# Substitutions in a nanobody directed at NATD1

The target is protein NATD1 from Pleocyemata, possibly a single domain of it.

Target sequence: MSRAAAQDMQVVHDEENMEFYIKLGQDKAYLQYDILDPKTKAVDLQHTVVPEVFRGQGIAKVLAKVHMTCFIVLRCDAKL

Starting nanobody (VHH), numbered sequentially like the target: EVQLAESGGGLVEPGGSLRLSCAASGRIENYLRMGWGRQAPGKQRELVATILLFGSIKYVDSVKGRFTISRDNAKNTVYLQMNSLKPEDTAVYYCNALSYRRGEPREGSWGQGTQVTVSS

Backbone model:
């Protein structure tokens, strides 16, 4: 696995854009959420996008990693 | 719209300290981002310190270890403690707030600013 591929499987929580993502070069796979209540920090999952370029990394693997990170950080419920 | 009122700016010698305050009209714990930006003459305004709804605190490299952002939710106030000030820190400092709602401009809302001048 190249150094770029290893970095590409690291999930980033972009709190300002309300998303979790993995980058592969210039592309990203992401899970976006909205904040329903800032007081309780309740969130709602909105969009999951995995660009075709991620087929080599395994689409299910990418999805699982992003959603697992969301569960750990925000206790998000993902609907696939 | 949130109203933001900065205070605490002034003239200080290099190596000195200042504490900036930002009084907000809304409850600060309900914002996705509270922060401080600065604009030096002839430069673009830049965020230098932020505190986010989920608890992350971020600084630009040029102020790490010297500036500390904090908030007091009971007083609805955000602070910037600035230590070891350098002439390059001279700027108008602005409080910043970003709504938790998607679709709002990601720059957020800015206050009127308070001047900080570091000069020997």
């Amino acid at each position: 696995m190249s150094r770029a591929a290893a970095q590409d499987m690291q999930v980033v929580h972009d709190e300002e854009n309300m998303e979790f993502y993995i980058k592969l070069g210039q592309d990203k796979a992401y899970l976006q959420y909205d904040i329903l209540d800032p007081k309780t920090k309740a969130v709602d999952l909105q969009h999951t996008v995995v660009p075709e370029v991620f087929r080599g990394q395994g689409i299910a693997k990418v999805l699982a990693k992003v959603h697992m990170t969301c569960f750990i950080v925000l206790r998000c419920d993902a609907k696939l | 719209e949130v109203q933001l009122a900065e205070s605490g700016g002034g003239l200080v010698e290099p190596g000195g300290s200042l504490r900036l305050s930002c009084a907000a009209s809304g409850r600060i714990e309900n914002y996705l981002r509270m922060g401080w930006g600065r604009q030096a003459p002839g430069k673009q305004r830049e965020l230098v310190a932020t505190i986010l709804l989920f608890g992350s605190i971020k600084y630009v490299d040029s102020v790490k270890g010297r500036f500390t952002i904090s908030r007091d939710n009971a007083k609805n106030t955000v602070y910037l403690q600035m230590n070891s000030l350098k002439p390059e820190d001279t700027a108008v400092y602005y409080c910043n707030a970003l709504s938790y709602r998607r679709g709002e401009p990601r720059e957020g809302s800015w206050g009127q600013g308070t001047q900080v001048t570091v000069s020997s």

The structures and binding effects described here are all computed predictions, not measurements.

## S56R + Y100N

S56R + Y100N is predicted to be severely damaging. In the starting design, which serves as the baseline, S56 of the nanobody's CDR2 hydrogen-bonds to target E15, and Y100 of CDR3 lies against target I35 and P38. The mutant has no reliable binding pose, so neither new contacts nor individual blame can be assigned.

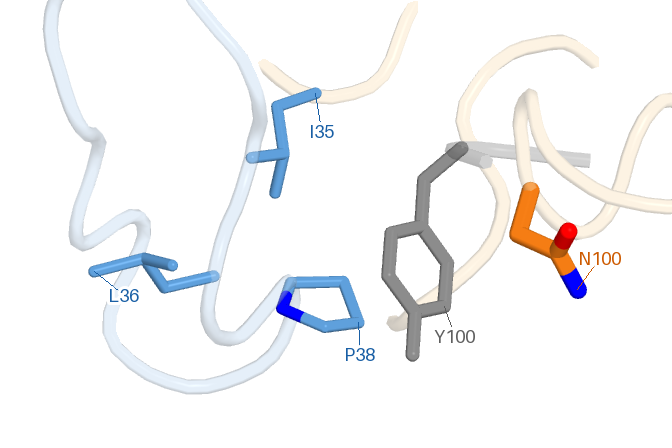
Y100N overlaid on the baseline pose near target I35, L36 and P38, with the old side chain gray, the new one orange and target residues blue. The close-ups each come from a single predicted structure, whose polar contacts are dashed; a bond that most other predictions lack is treated as absent in the text.

## L52V

The predicted effect of L52V is negative. This CDR2 leucine rests on both E15 and E16 in a target loop, whereas valine touches only E15. Glutamate has a nonpolar stem beneath its charged tip, and the shorter valine probably covers less of these stems.

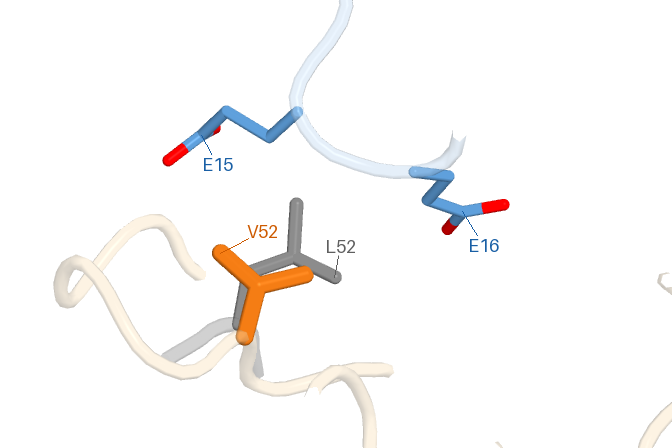
L52V beside target E15 and E16.

## L32N

L32N, in CDR1, is predicted to be advantageous and becomes the baseline. Leucine contacts target E16 and M18, while asparagine sits against I35.

Nanobody E29 gains a backbone-to-backbone hydrogen bond with target K39, and L53 and F54 gain a backbone hydrogen bond and packing, respectively, with target E15. Nanobody N30, F54 and Y100 lose their respective contacts with target P38, Y33 and I35. The benefit may therefore come from a resettling of the loops more than from the asparagine's own contact.

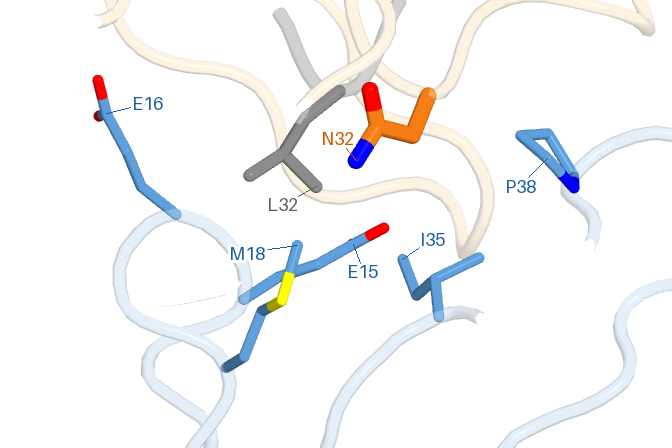
L32N among target E15, E16, M18, I35 and P38.

## F54L

A strongly negative effect is predicted for F54L. The CDR2 phenylalanine packs against target E15, I35, K41, V43 and the helix residue L74. Leucine keeps the backbone hydrogen bond to E15 but no longer reaches V43 or L74, and the salt bridge from nanobody R101 to target D34 also disappears. This largely nonpolar patch seems to need the ring's breadth and reach.

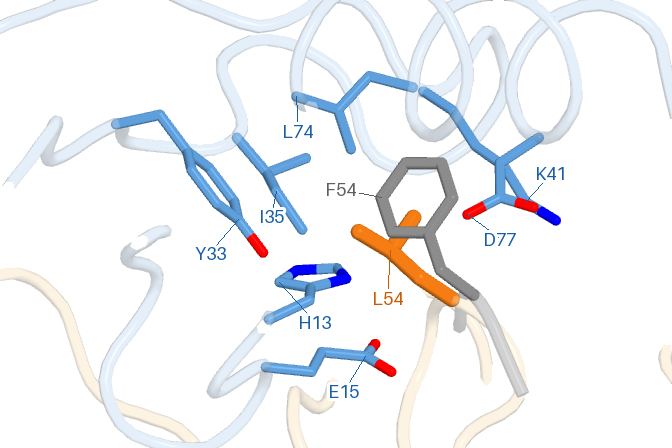
F54L with target H13, E15, Y33, I35, K41, L74 and D77.

## L52K

L52K is predicted to be highly damaging. Leucine's packing against target E15 and E16 gives way to a complex with no dependable pose. Although lysine complements the glutamates in charge, it may be a poor replacement for a branched nonpolar group lying across their stems.

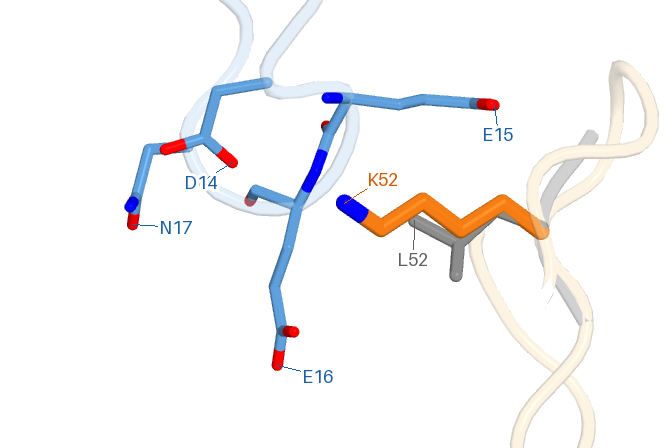
L52K superimposed on the baseline pose near target D14, E15, E16 and N17.

## L52G

For L52G, the predicted effect is negative. Glycine removes the side chain that covers target E15 and E16, leaving only a faint contact with E15. In CDR3, Y100 loses its hydrogen bond to the target's E16 backbone and R101 its salt bridge to D34. As with valine, the likely cost is lost packing.

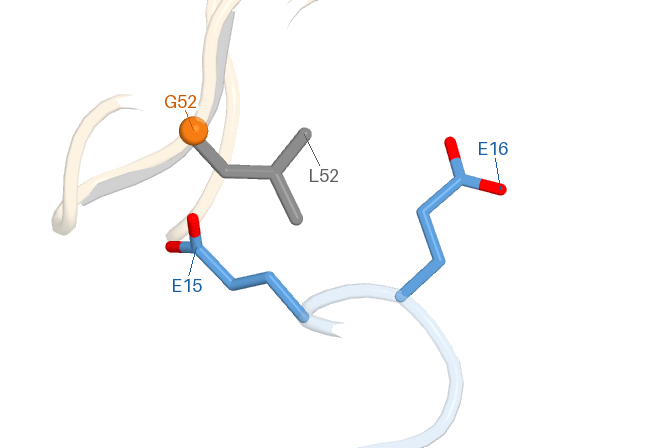
L52G next to target E15 and E16.

## L52N + R102K

Together, L52N and R102K are predicted to be severely damaging. In the baseline, L52 covers target E15 and E16, while R102 of CDR3 hydrogen-bonds to target Q32, Q46, H47 and the Y33 backbone. The mutant yields no credible pose. Asparagine is less hydrophobic than leucine, and lysine lacks arginine's broad array of hydrogen-bond donors, so either could be responsible.

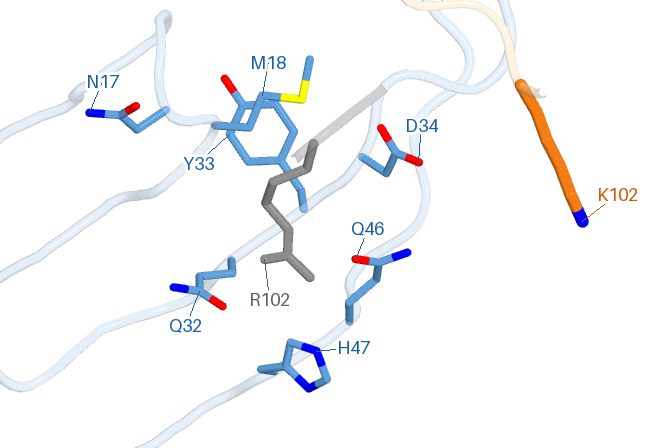
R102K laid onto the baseline pose among target N17, M18, Q32, Y33, D34, Q46 and H47.

## Y100K

Y100K is predicted to be damaging. In the current baseline, the tyrosine lies against target M18 and hydrogen-bonds to the E16 backbone. Lysine only grazes target M18 and D34, and nanobody K58 and R106 lose their salt bridges to E16. A flexible, charged side chain may provide too little packing here to steady the neighboring contacts.

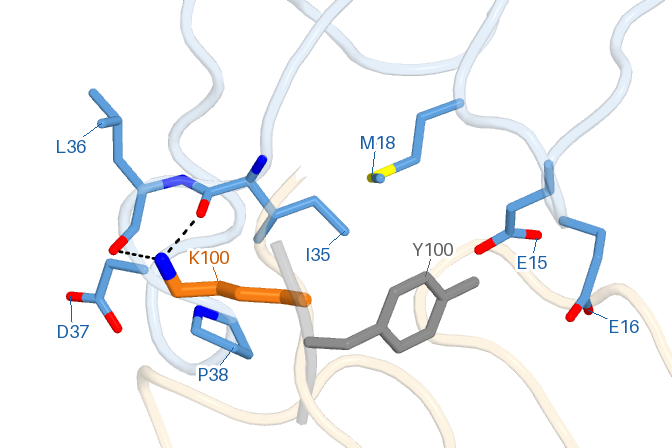
Y100K with target E15, E16, M18 and I35 through P38.

## F54I + R106V

The predicted effect of F54I + R106V is strongly negative. Isoleucine replaces the ring that reaches target V43 and L74, and valine cannot reproduce the CDR3 arginine's salt bridge to target E16 or hydrogen bond to N17. No trustworthy pose emerges. The result agrees with F54L, but the contribution of each substitution is unresolved.

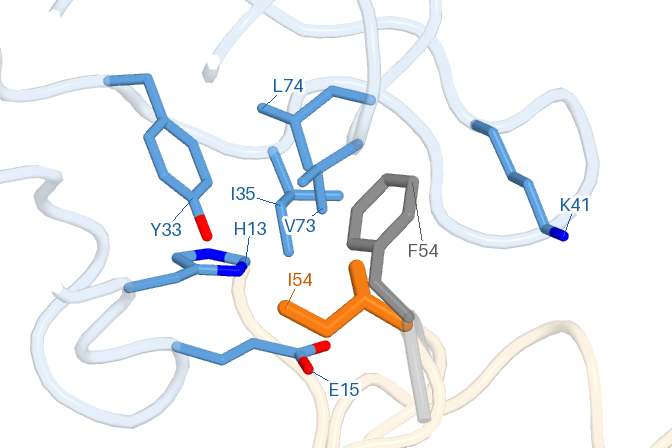
F54I overlaid on the baseline pose near target H13, E15, Y33, I35, K41, V73 and L74.

## Y31K + Y100I

Y31K + Y100I is predicted to be tolerated, with essentially no change, and the baseline is kept. Y31 of CDR1 only brushes target P38, and lysine makes no stable contact. I100 packs against target E16, replacing tyrosine's hydrogen bond and M18 contact. Nanobody R101 loses its salt bridge to target D34, while R102 gains one. Tyrosine is thus dispensable at position 100 in this pairing, perhaps because isoleucine still supplies nonpolar bulk.

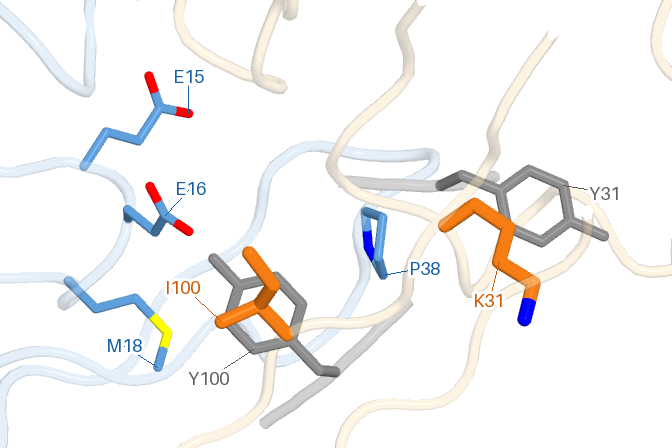
Y100I and Y31K with target E15, E16, M18 and P38.

## L52Q + S56D

A large negative effect is predicted for L52Q + S56D. Glutamine still touches target E15 but exchanges packing on E16 for a hydrogen bond. Aspartate keeps the backbone hydrogen bond to E15 and loses the one made by serine's side chain. The salt bridge from nanobody K58 to target E16 also goes. Reduced nonpolar cover and added negative charge beside an acidic loop are both plausible causes.

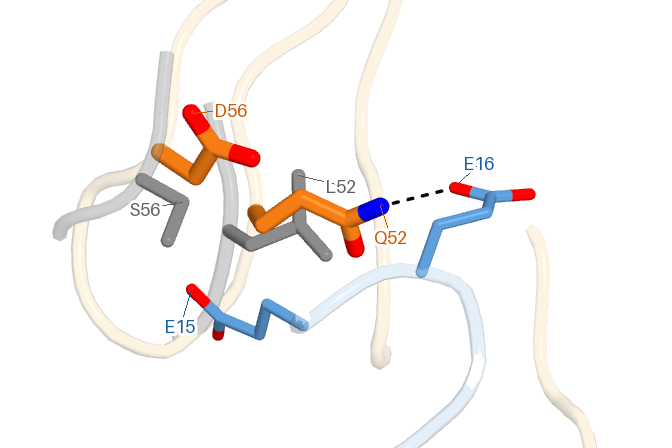
S56D and L52Q beside target E15 and E16.

## R101K

Though it conserves charge, R101K is predicted to be damaging. The CDR3 arginine packs against target D34 and forms a salt bridge with it, whereas lysine only skims M18, D34 and I35. Neighboring nanobody R102 loses its hydrogen bonds to target Q46 and H47. Arginine's flat guanidinium group may help position this stretch of the loop.

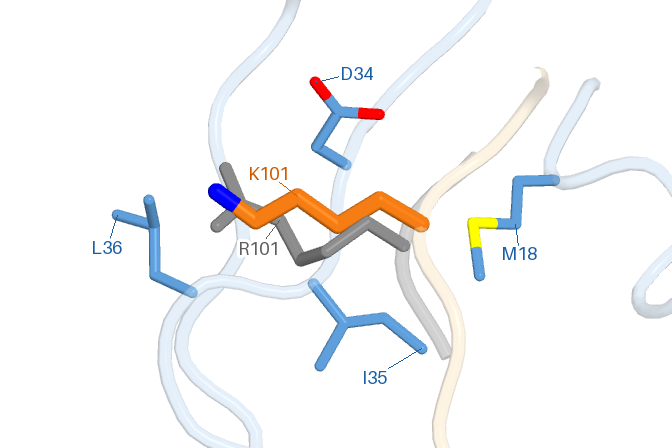
R101K near target M18, D34, I35 and L36.

## E29V + Y100K

E29V + Y100K has a negative predicted effect. Valine in CDR1 preserves the bond to target K39, which involves only backbone atoms. K100 again trades tyrosine's packing and hydrogen bond for glancing contacts, and nanobody K58 again loses its salt bridge to target E16. Since Y100K is unfavorable alone, it may account for the outcome.

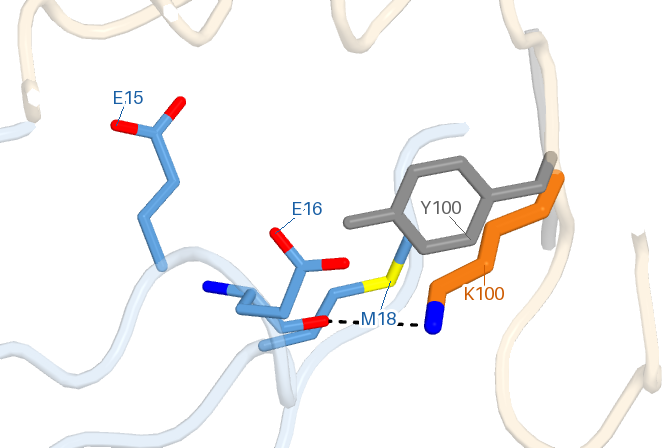
Y100K beside target E15, E16 and M18.

## S56E

S56E is predicted to be damaging. Serine hydrogen-bonds to target E15 through both side chain and backbone. Glutamate still packs against and bonds to E15, but brings its negative charge close to target D14, E15 and E16. Repulsion is the likely explanation, and it may also contribute in the mutant containing S56D.

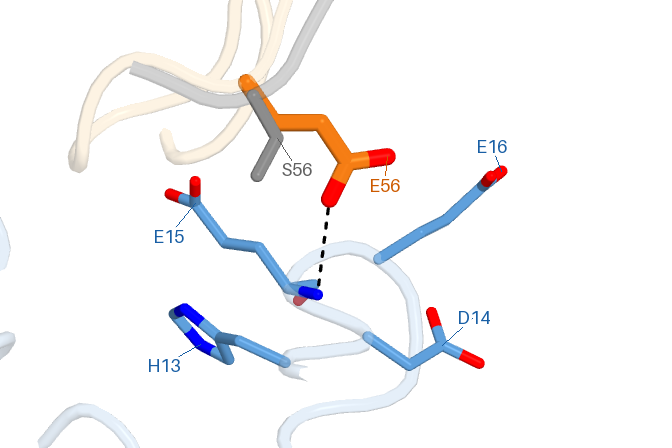
S56E near target H13, D14, E15 and E16.

## L52F + S99Y

The predicted effect of L52F + S99Y is positive, and both substitutions enter the baseline. Phenylalanine maintains the packing against target E15 and E16. In CDR3, S99 scarcely reaches target P38, whereas tyrosine lies against I35 and P38 and hydrogen-bonds to the backbone of I35 and L36. Nanobody R33 loses its salt bridge to target E16. Tyrosine's new contacts are an appealing explanation, but neither substitution is tested alone.

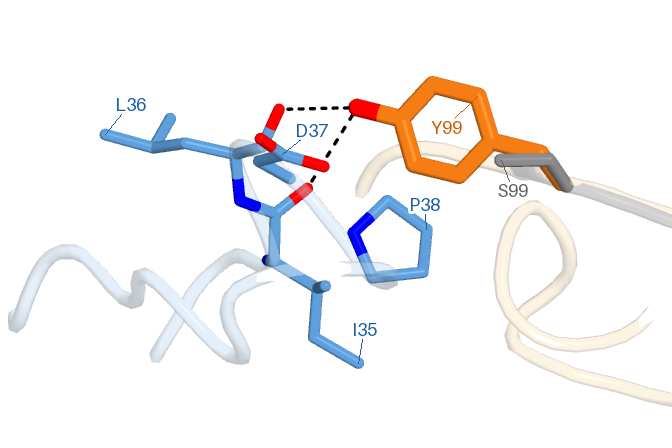
S99Y with target I35, L36, D37 and P38.

## L53W

L53W, in CDR2, is predicted to be strongly damaging. Like leucine, tryptophan packs against target I35, P38 and K41 and makes a backbone hydrogen bond to E15. However, nanobody E29 loses its hold on target K39, and F54 leaves K41 while gaining H13. The large ring may displace its neighbors, although the contacts do not fully explain so large a penalty.

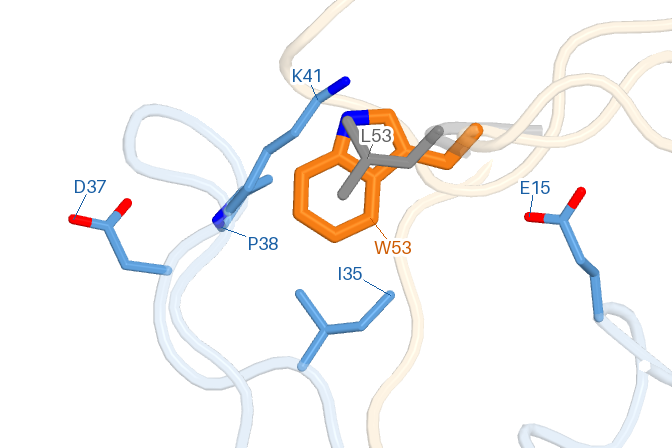
L53W among target E15, I35, D37, P38 and K41.

## The resulting design

The best design overall carries L32N + L52F + S99Y. Its predicted binding is much better than that of the starting nanobody, with moderate confidence in the modelled interface.

Final sequence: EVQLAESGGGLVEPGGSLRLSCAASGRIENYNRMGWGRQAPGKQRELVATIFLFGSIKYVDSVKGRFTISRDNAKNTVYLQMNSLKPEDTAVYYCNALYYRRGEPREGSWGQGTQVTVSS

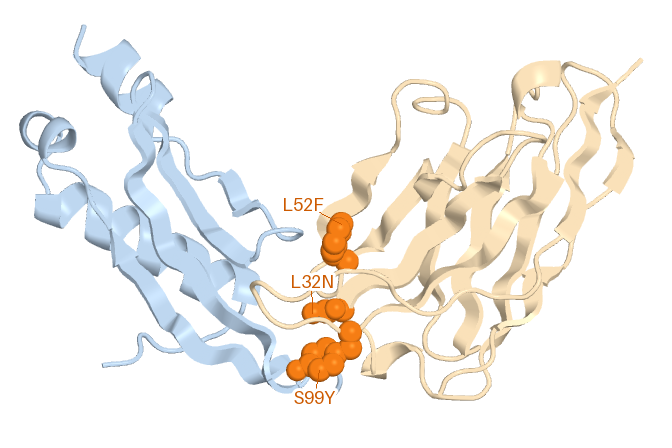
The whole final complex, with the target pale blue, the nanobody pale orange and the side chains that differ from the start as orange spheres.

## What the predictions favor against NATD1

At the target's acidic E15–E16 loop, the predictions favor nonpolar cover with hydrogen bonds and salt bridges around it. Nanobody position 52 suits leucine or, alongside Y99, phenylalanine. Position 56 suits a small neutral donor such as serine. Nanobody K58 and R106 supply the salt bridges to E16, though neither is tested alone.

On the surface formed by target I35, P38, K41, V43 and L74, fit appears to matter as much as hydrophobicity. The favored nanobody residues are asparagine at 32, leucine at 53, phenylalanine at 54 and, together with F52, tyrosine at 99.

In CDR3, arginine is preferred at 101 for pairing with target D34, and R102 carries the modelled hydrogen-bond network around target Q32, Y33 and Q46. Position 100 suits tyrosine and accepts isoleucine in combination with Y31K.

The predictions argue against shrinking nanobody positions 52 or 54, placing tryptophan at 53, adding negative charge at 56, or using lysine at 52, 100 or 101. An acidic target surface does not make every positive charge welcome.